# Nanobody variants against a CRP/FNR family transcriptional regulator

The target is the CRP/FNR family transcriptional regulator (anaerobic regulatory protein) from Eubacteriales.

Target sequence, possibly a single domain: MYQKELQKDFQELLPFWKSISSHSQETLINHSEPVTFPPGTAMHAGGEECSGLFLVLEGRVRAYIVTEQGKEITLFRLLSRDICIFSASCIMKNISFDVFVSAETEVKAIRIPAQCYNEITDSELAVAKYTNELLSSRMSDVMWVLEEIVFTSFDKRLAHFLLEEGELEESDVLTITHEQIANHLGSAREVVSRMLRYFANEGFVKAERGSIRLLDKEGLEAI

Starting nanobody, numbered sequentially along the chain: QVQLVESGGGLVQAGGSLRLSCAASGSTANYRAMGWYRQAPGKQRELVAAIRRGGIKKYADSVKGRFTISRDNAKNTVYLQMNSLKPGDTAVYYCNLPLYEGFKRVDYWGQGTQVTVSS

Modelled complex:
């Protein structure tokens, strides 16, 4: 049975764990489940049934929005020890976003059903305070993305993205496609390709078979 | 309520090294950016180094090649390795955490840690 593993994970990852009653702790353990998502699979589709909260144990999660025309833009990535609340849209009363959540790598997580979480939030002030702090933190992340879109030129945004991807992959050789980059940045594949050719001509990167090699990270930082 | 706790300052001979650390308490969320500023007496507070969640780093020109900023996201802690210290590096060093609270930009600051470089 996975209940002892859940208890260990909840105690480690949820700051409110020791501040709530044993009844509430048992309720969370009994209704939550470990889940695994293959790379590239949807964890939550926007506008659909509430999927619950995901506590990310391993892997990389992408939260993004999609326009009516099918354009995407990434809001943030979630990593180990992060909690995804946007997959629990029914918790966010009077605020409804078409936020999509997908696994970029294999993701191991704990799913907390939204109904269970809501009940605990109603009875435990510590959980309500944590939830408010979590939402405030995600709002801050969204505001940073908005600031970058409004005030940062596309060449700077692409340079920042390439540097960040290198850190996330722990490699100077990026196996991400031009289309995937465009989806992250809310751009078109052709625009990304043209800018990458410019970066290559400047010696910042090199196009390789199915990949992009970072050559001059300091030059990319300076753009 | 975020609190920033700095450590690692002190007195060191020119050419020496120090390592500063700053732990952010409170929220468990990974912060977008954290950084170090410094202020010498009679001078304005200036950026020394900053690091974004994805590892993108920025340094003041005066410290490039000598200082290294790094980040442990699991501990919400940022580090500043200061090598080849010069008397001109003498200042109070402050940890900084910029956030949006709603639509308002708010900067959180630590209490500061003194770094003194003797000749």
């Amino acid at each position: 049975m996975y209940q002892k593993e859940l208890q260990k994970d909840f105690q480690e990852l949820l700051p409110f764990w020791k501040s709530i009653s044993s009844h509430s702790q048992e309720t969370l353990i009994n209704h939550s489940e470990p889940v695994t998502f293959p790379p590239g699979t949807a964890m939550h589709a926007g506008g659909e049934e509430c999927s619950g909260l995901f506590l990310v144990l391993e892997g990389r999660v992408r939260a993004y929005i999609v326009t009516e025309q099918g354009k995407e833009i990434t809001l943030f990535r979630l990593l180990s020890r992060d909690i995804c609340i946007f997959s629990a849209s029914c918790i966010m009363k009077n605020i409804s976003f078409d936020v999509f959540v997908s696994a970029e790598t294999e993701v191991k997580a704990i799913r907390i059903p939204a109904q269970c979480y809501n009940e605990i939030t109603d009875s435990e002030l510590a959980v309500a305070k944590y939830t408010n702090e979590l939402l405030s933190s995600r709002m801050s992340d969204v505001m940073w993305v908005l600031e970058e879109i409004v005030f940062t030129s596309f060449d700077k945004r692409l340079a920042h993205f390439l540097l960040e991807e290198g850190e996330l992959e722990e490699s100077d050789v990026l196996t991400i496609t031009h289309e995937q980059i465009a989806n992250h940045l809310g751009s078109a594949r052709e625009v990304v390709s043209r800018m990458l050719r410019y970066f290559a001509n400047e010696g910042f990167v090199k196009a390789e078979r199915g990949s992009i090699r970072l050559l001059d990270k300091e030059g990319l930082e300076a753009i | 309520q975020v609190q920033l706790v700095e450590s690692g300052g002190g007195l060191v001979q020119a050419g020496g090294s120090l390592r500063l650390s700053c732990a952010a308490s409170g929220s468990t969320a990974n912060y977008r950016a954290m950084g170090w500023y410094r202020q010498a007496p009679g001078k304005q507070r200036e950026l020394v180094a900053a690091i974004r969640r994805g590892g993108i780093k920025k340094y003041a020109d005066s410290v490039k090649g000598r200082f290294t900023i790094s980040r442990d996201n699991a501990k919400n802690t940022v580090y500043l390795q200061m090598n080849s210290l010069k008397p001109g590096d003498t200042a109070v060093y402050y940890c900084n955490l910029p956030l949006y609270e709603g639509f308002k930009r708010v900067d959180y600051w630590g209490q500061g840690t003194q770094v003194t470089v003797s000749s």

All structures and effects described here are computational predictions about the binding interface, not measurements.

## 1. Y100->N

The CDR3 change Y100->N is predicted to weaken binding greatly. The starting tyrosine lies against target S140, M143 and W144, and its backbone hydrogen-bonds to S140. The mutant cannot be placed reliably, suggesting that asparagine is too small and polar for this patch.

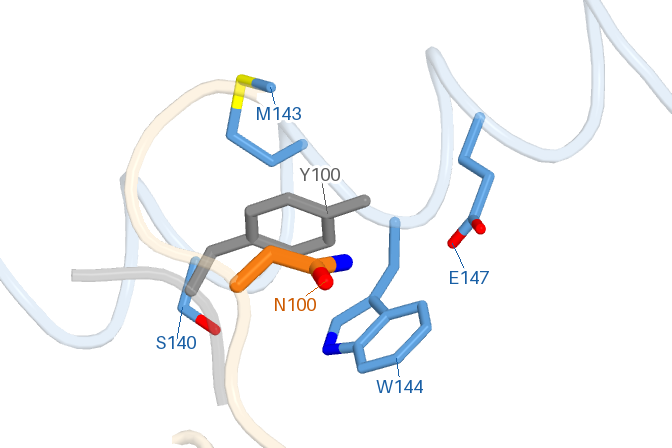
Y100->N overlaid on the earlier pose, with the old side chain gray, the new one orange, and target S140, M143, W144 and E147 blue. Dashes in these pictures mark polar contacts in a single prediction; the text follows the consensus of the predictions, so the two can differ.

## 2. R53->Y

With R53->Y in CDR2, predicted affinity is lower. Arginine forms a salt bridge with target D141, which neutral tyrosine cannot reproduce. The lost charge is a plausible cause, although the mutant's pose is uncertain.

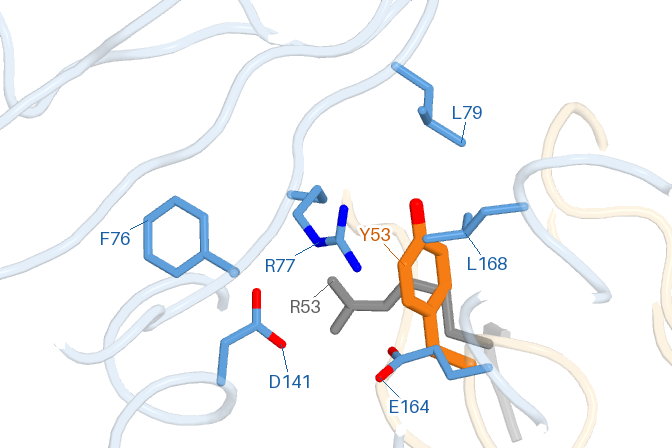
R53->Y with target residues including R77, L79 and D141.

## 3. R52->M

Predicted affinity is much lower for R52->M in CDR2. Methionine keeps a long, flexible side chain but cannot replace the salt bridge to target E148, and no dependable binding mode emerges.

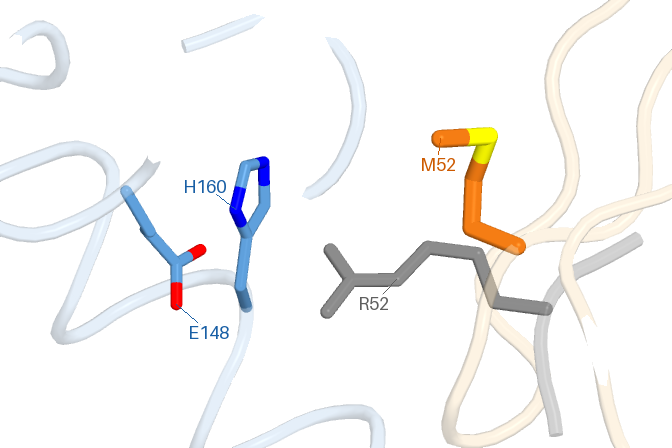
R52->M with target E148 and H160.

## 4. R105->T

R105->T in CDR3 is predicted to weaken binding sharply. Arginine rests against target W144, whereas the mutant has no well-defined pose. The short, branched threonine probably cannot reach the indole ring.

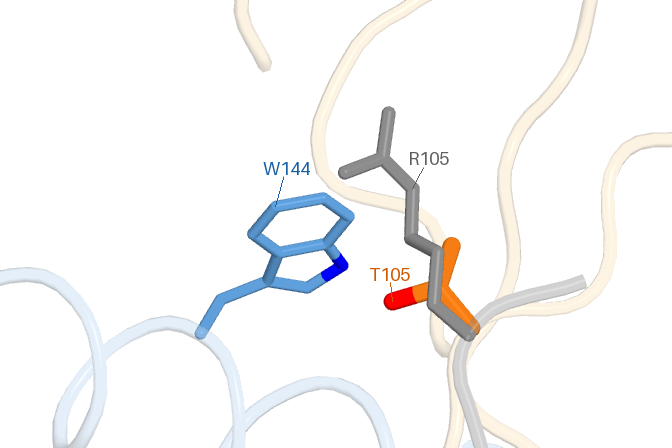
R105->T overlaid on the earlier pose, with target W144.

## 5. R52->S and G54->R

Combining R52->S and G54->R in CDR2 gives much lower predicted affinity. Serine gives up the salt bridge to target E148, while arginine replaces a glycine that only grazes target E164 and E167. The mutant's placement is unreliable, and the two effects cannot be separated.

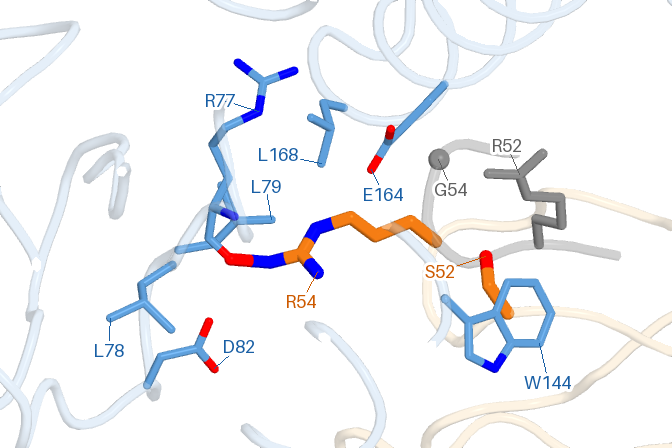
R52->S and G54->R with target residues including L79, D82, W144 and E164.

## 6. I56->G and F103->L

The mutant carrying I56->G in CDR2 and F103->L in CDR3 has lower predicted affinity. Originally, I56 sits against target H160, L163 and E164, and F103 against target M143. Both changes reduce nonpolar surface, so either may cost packing, but the new contacts are uncertain.

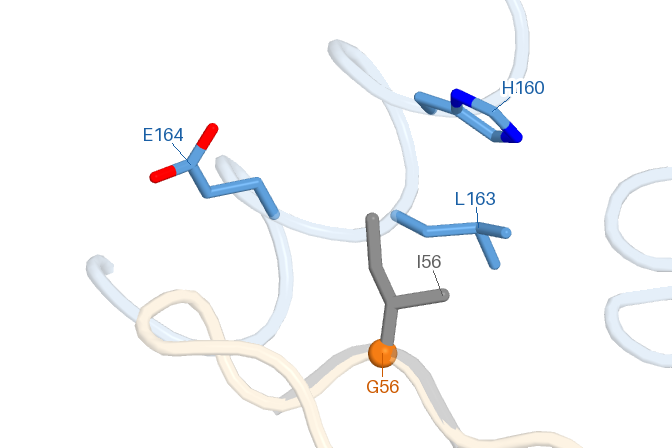
I56->G overlaid on the earlier pose, with target H160, L163 and E164.

## 7. A29->D and R32->F

Together, the CDR1 changes A29->D and R32->F are predicted to weaken binding substantially. Beforehand, A29 brushes target S137 and R138, and R32 leans on target W144. The mutant has no trustworthy pose to show whether the added carboxylate or the lost arginine matters more. The starting sequence remains the working design.

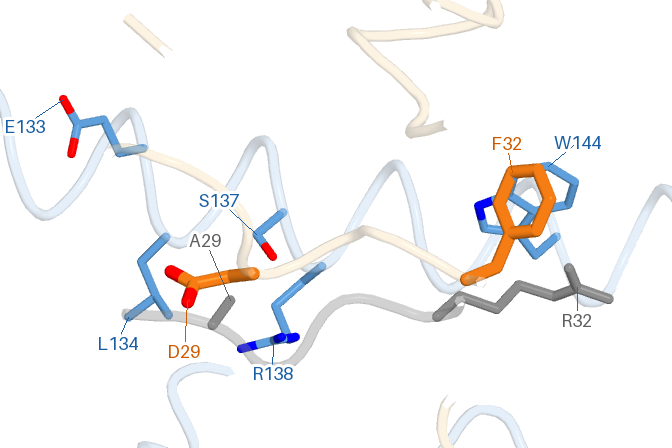
A29->D and R32->F overlaid on the earlier pose, with target residues including S137, R138 and W144.

## 8. Y100->W

With Y100->W, predicted affinity is higher. Tryptophan keeps the backbone hydrogen bond to target S140 and the packing against S140, M143 and W144, and extends that packing to E147. Its larger ring appears to cover more of this helical face, consistent with the loss seen for the smaller asparagine. This mutant becomes the working design.

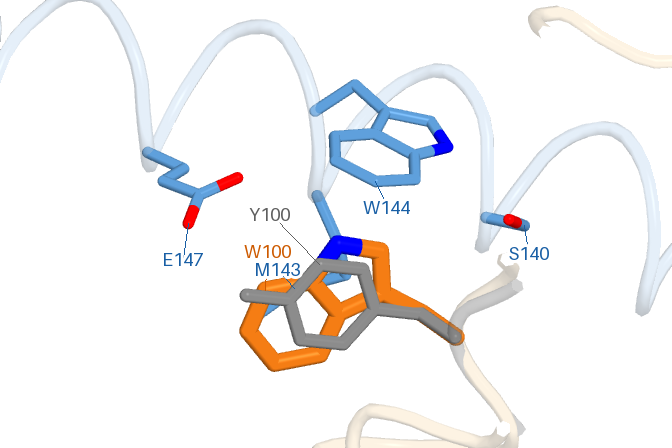
Y100->W with target S140, M143, W144 and E147.

## 9. R52->Y and G54->L

The pair R52->Y and G54->L is predicted to strengthen binding. In the working design, R52 now only skims target E148 and H160, so replacing it may cost less than before; tyrosine makes no persistent contact here. Where G54 makes only glancing contacts, leucine nestles against target L79, E164 and L168. Elsewhere, binder T28 gains target Y130, and binder A74 leaves target R81. The leucine's hydrophobic packing is a plausible explanation, but neither change is tested alone. Both are carried forward.

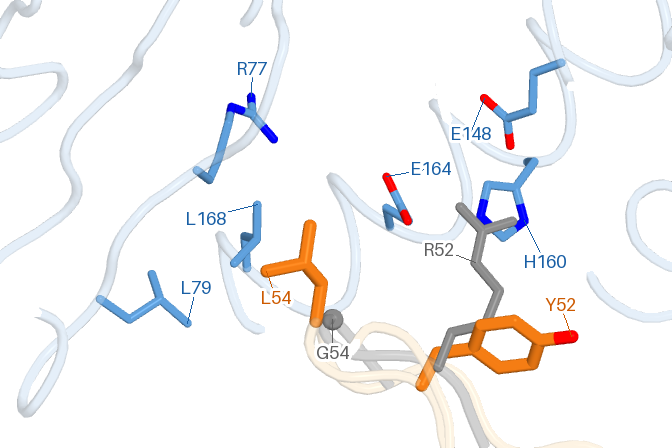
R52->Y and G54->L with target residues including L79, E148, H160, E164 and L168.

## 10. A33->P

A33->P in CDR1 leaves predicted affinity essentially unchanged. Alanine has no stable target contact, and proline just reaches target W144. Binder Y31 gains contacts with target L79 and S80, and binder N30 moves its hydrogen bond from target D82 to the R81 backbone. Meanwhile, binder T28 and R32 lose target P15 and W144, respectively. Gains and losses seem to cancel, and the change is not kept.

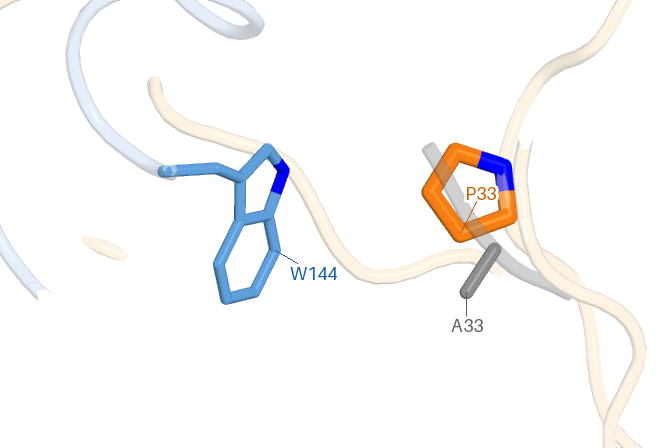
A33->P with target W144.

## 11. S27->R and G55->R

For S27->R in CDR1 with G55->R in CDR2, predicted affinity is far lower. Both original residues scarcely meet the target. R27 now contacts target S137, while R55 forms salt bridges with target E167 and E221 but approaches the like-charged K217. The pose shifts, and although some other contacts form, binder N30 and R53 lose their bonds to target D82, and R53 its bond to the target R77 backbone. These losses and the repulsion may outweigh the new salt bridges.

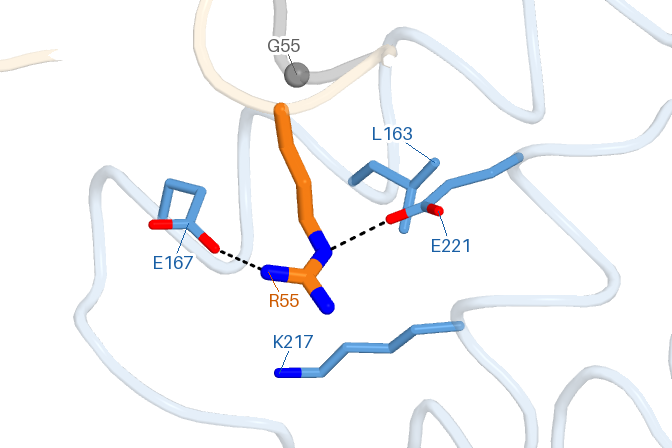
G55->R with target L163, E167, K217 and E221, with the old binder overlaid on the new pose.

## 12. N30->S

N30->S in CDR1 is predicted to weaken binding. Asparagine hydrogen-bonds to target D82, whereas serine settles against target S137, and binder T28 loses target P15. Serine is probably too short to maintain the D82 link.

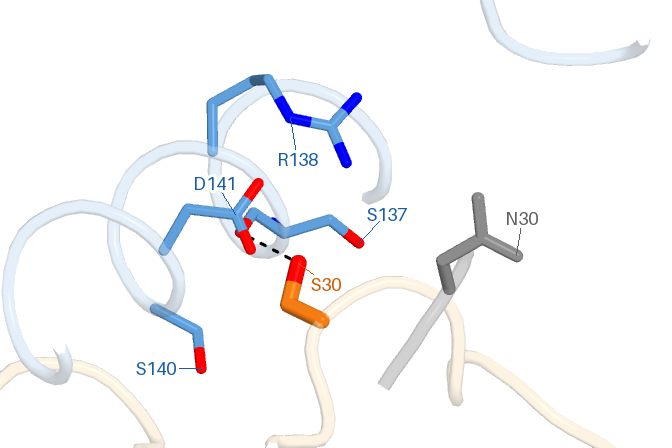
N30->S with target S137, R138, S140 and D141, with the old binder overlaid on the new pose.

## 13. W100->Y

Predicted affinity is lower after the reversion W100->Y. Tyrosine retains the contacts with target S140, M143 and W144 but trades packing against E147 for a hydrogen bond. Binder T28 also loses target P15 and Y130, while binder S27 and A74 gain contacts. The broader indole again appears preferable, and W100 stays.

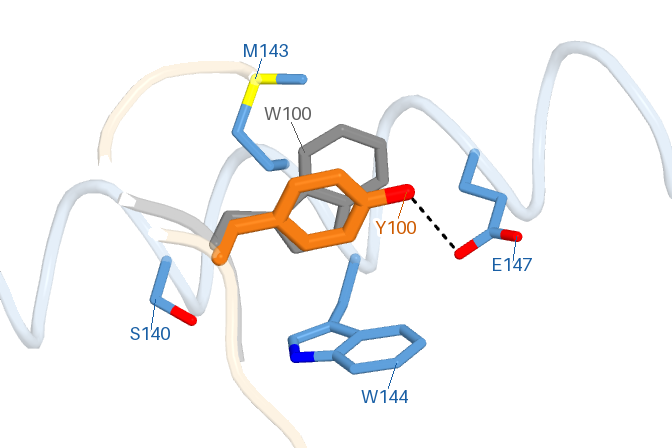
W100->Y with target S140, M143, W144 and E147.

## 14. R105->E

The charge reversal R105->E gives much lower predicted affinity. It removes the arginine lying on target W144, and the mutant finds no convincing pose. Glutamate may be repelled by target E147, but the loss with neutral threonine suggests that the arginine contact itself matters.

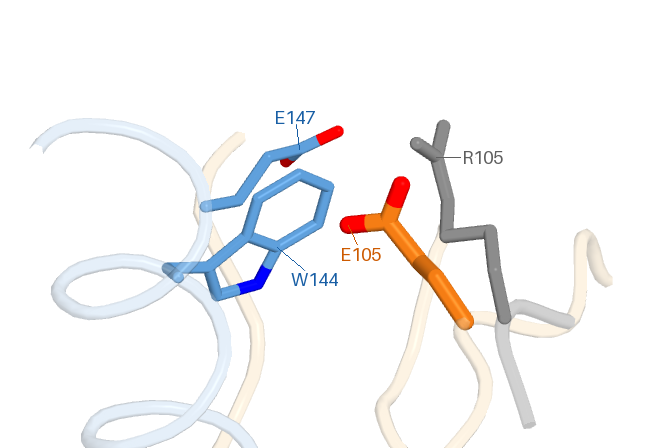
R105->E overlaid on the earlier pose, with target W144 and E147.

## 15. I56->L

I56->L is predicted to strengthen binding. Both isomers contact target L163 and E164, but leucine meets E167 in place of H160. Since size and hydrophobicity hardly differ, branching farther from the backbone probably fits this helix better. The change joins the working design.

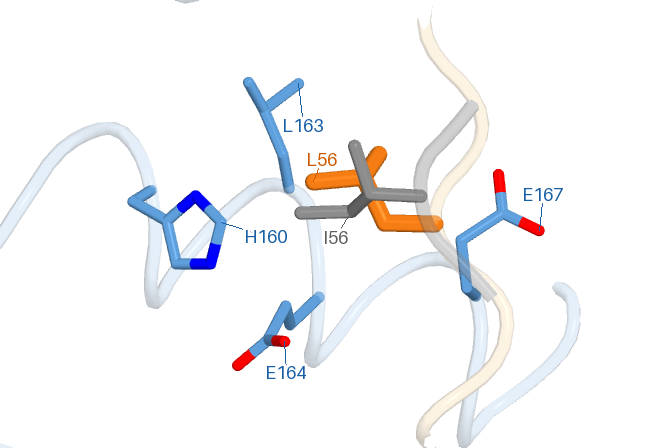
I56->L with target H160, L163, E164 and E167.

## 16. D107->S

With D107->S in CDR3, predicted affinity is about the same. Neither residue consistently touches the target, and a new hydrogen bond from binder W100 to target E147 brings no evident benefit. The change is not retained.

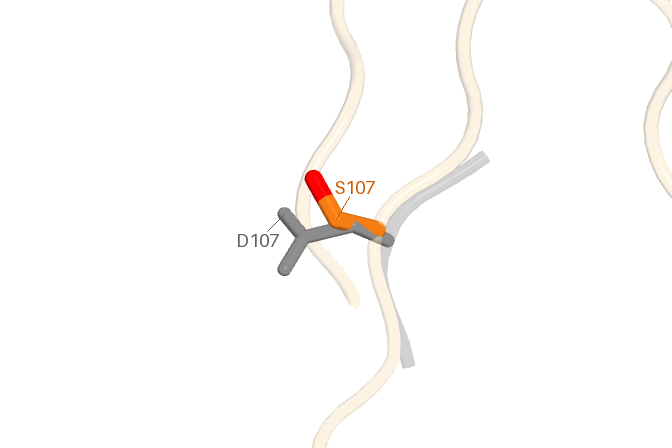
D107->S, with no target residue close enough to be drawn.

## Final design and target preferences

The best design carries R52->Y, G54->L, I56->L and Y100->W. Its predicted affinity is much higher than that of the starting nanobody, and its interface is modelled with moderate confidence.

Final sequence: QVQLVESGGGLVQAGGSLRLSCAASGSTANYRAMGWYRQAPGKQRELVAAIYRLGLKKYADSVKGRFTISRDNAKNTVYLQMNSLKPGDTAVYYCNLPLWEGFKRVDYWGQGTQVTVSS

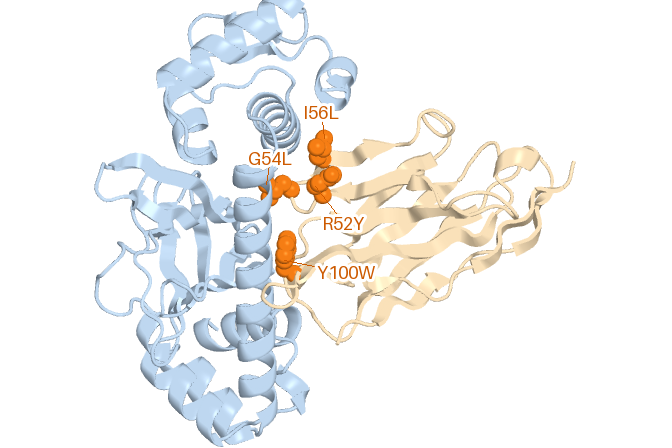
The final complex, with the target pale blue, the binder pale orange, and side chains that differ from the start as orange spheres.

The predictions favor large side chains over the target helix bearing M143 and W144. Binder position 100 does best with tryptophan, ahead of tyrosine and asparagine, while F103 covers target M139 and M143. Binder P98, R32 and R105 gather around target W144, and in the final model the two arginines also pair with target E148 and E147, respectively.

In CDR2, the models favor leucine at 56, against target L163, E164 and E167. They also favor L54 and Y52, supported only as a pair, which end up against the target L79/L168 patch and H160, respectively. Target D82 is best served by polar partners: a hydrogen bond from binder N30 and a salt bridge from R53, which initially pairs with target D141.

The predictions disfavor shrinking binder position 100, shortening N30, removing the positive charge at 53 or 105, and placing methionine at 52. They also caution against adding arginines at 27 and 55 together, where new salt bridges come at the expense of established contacts.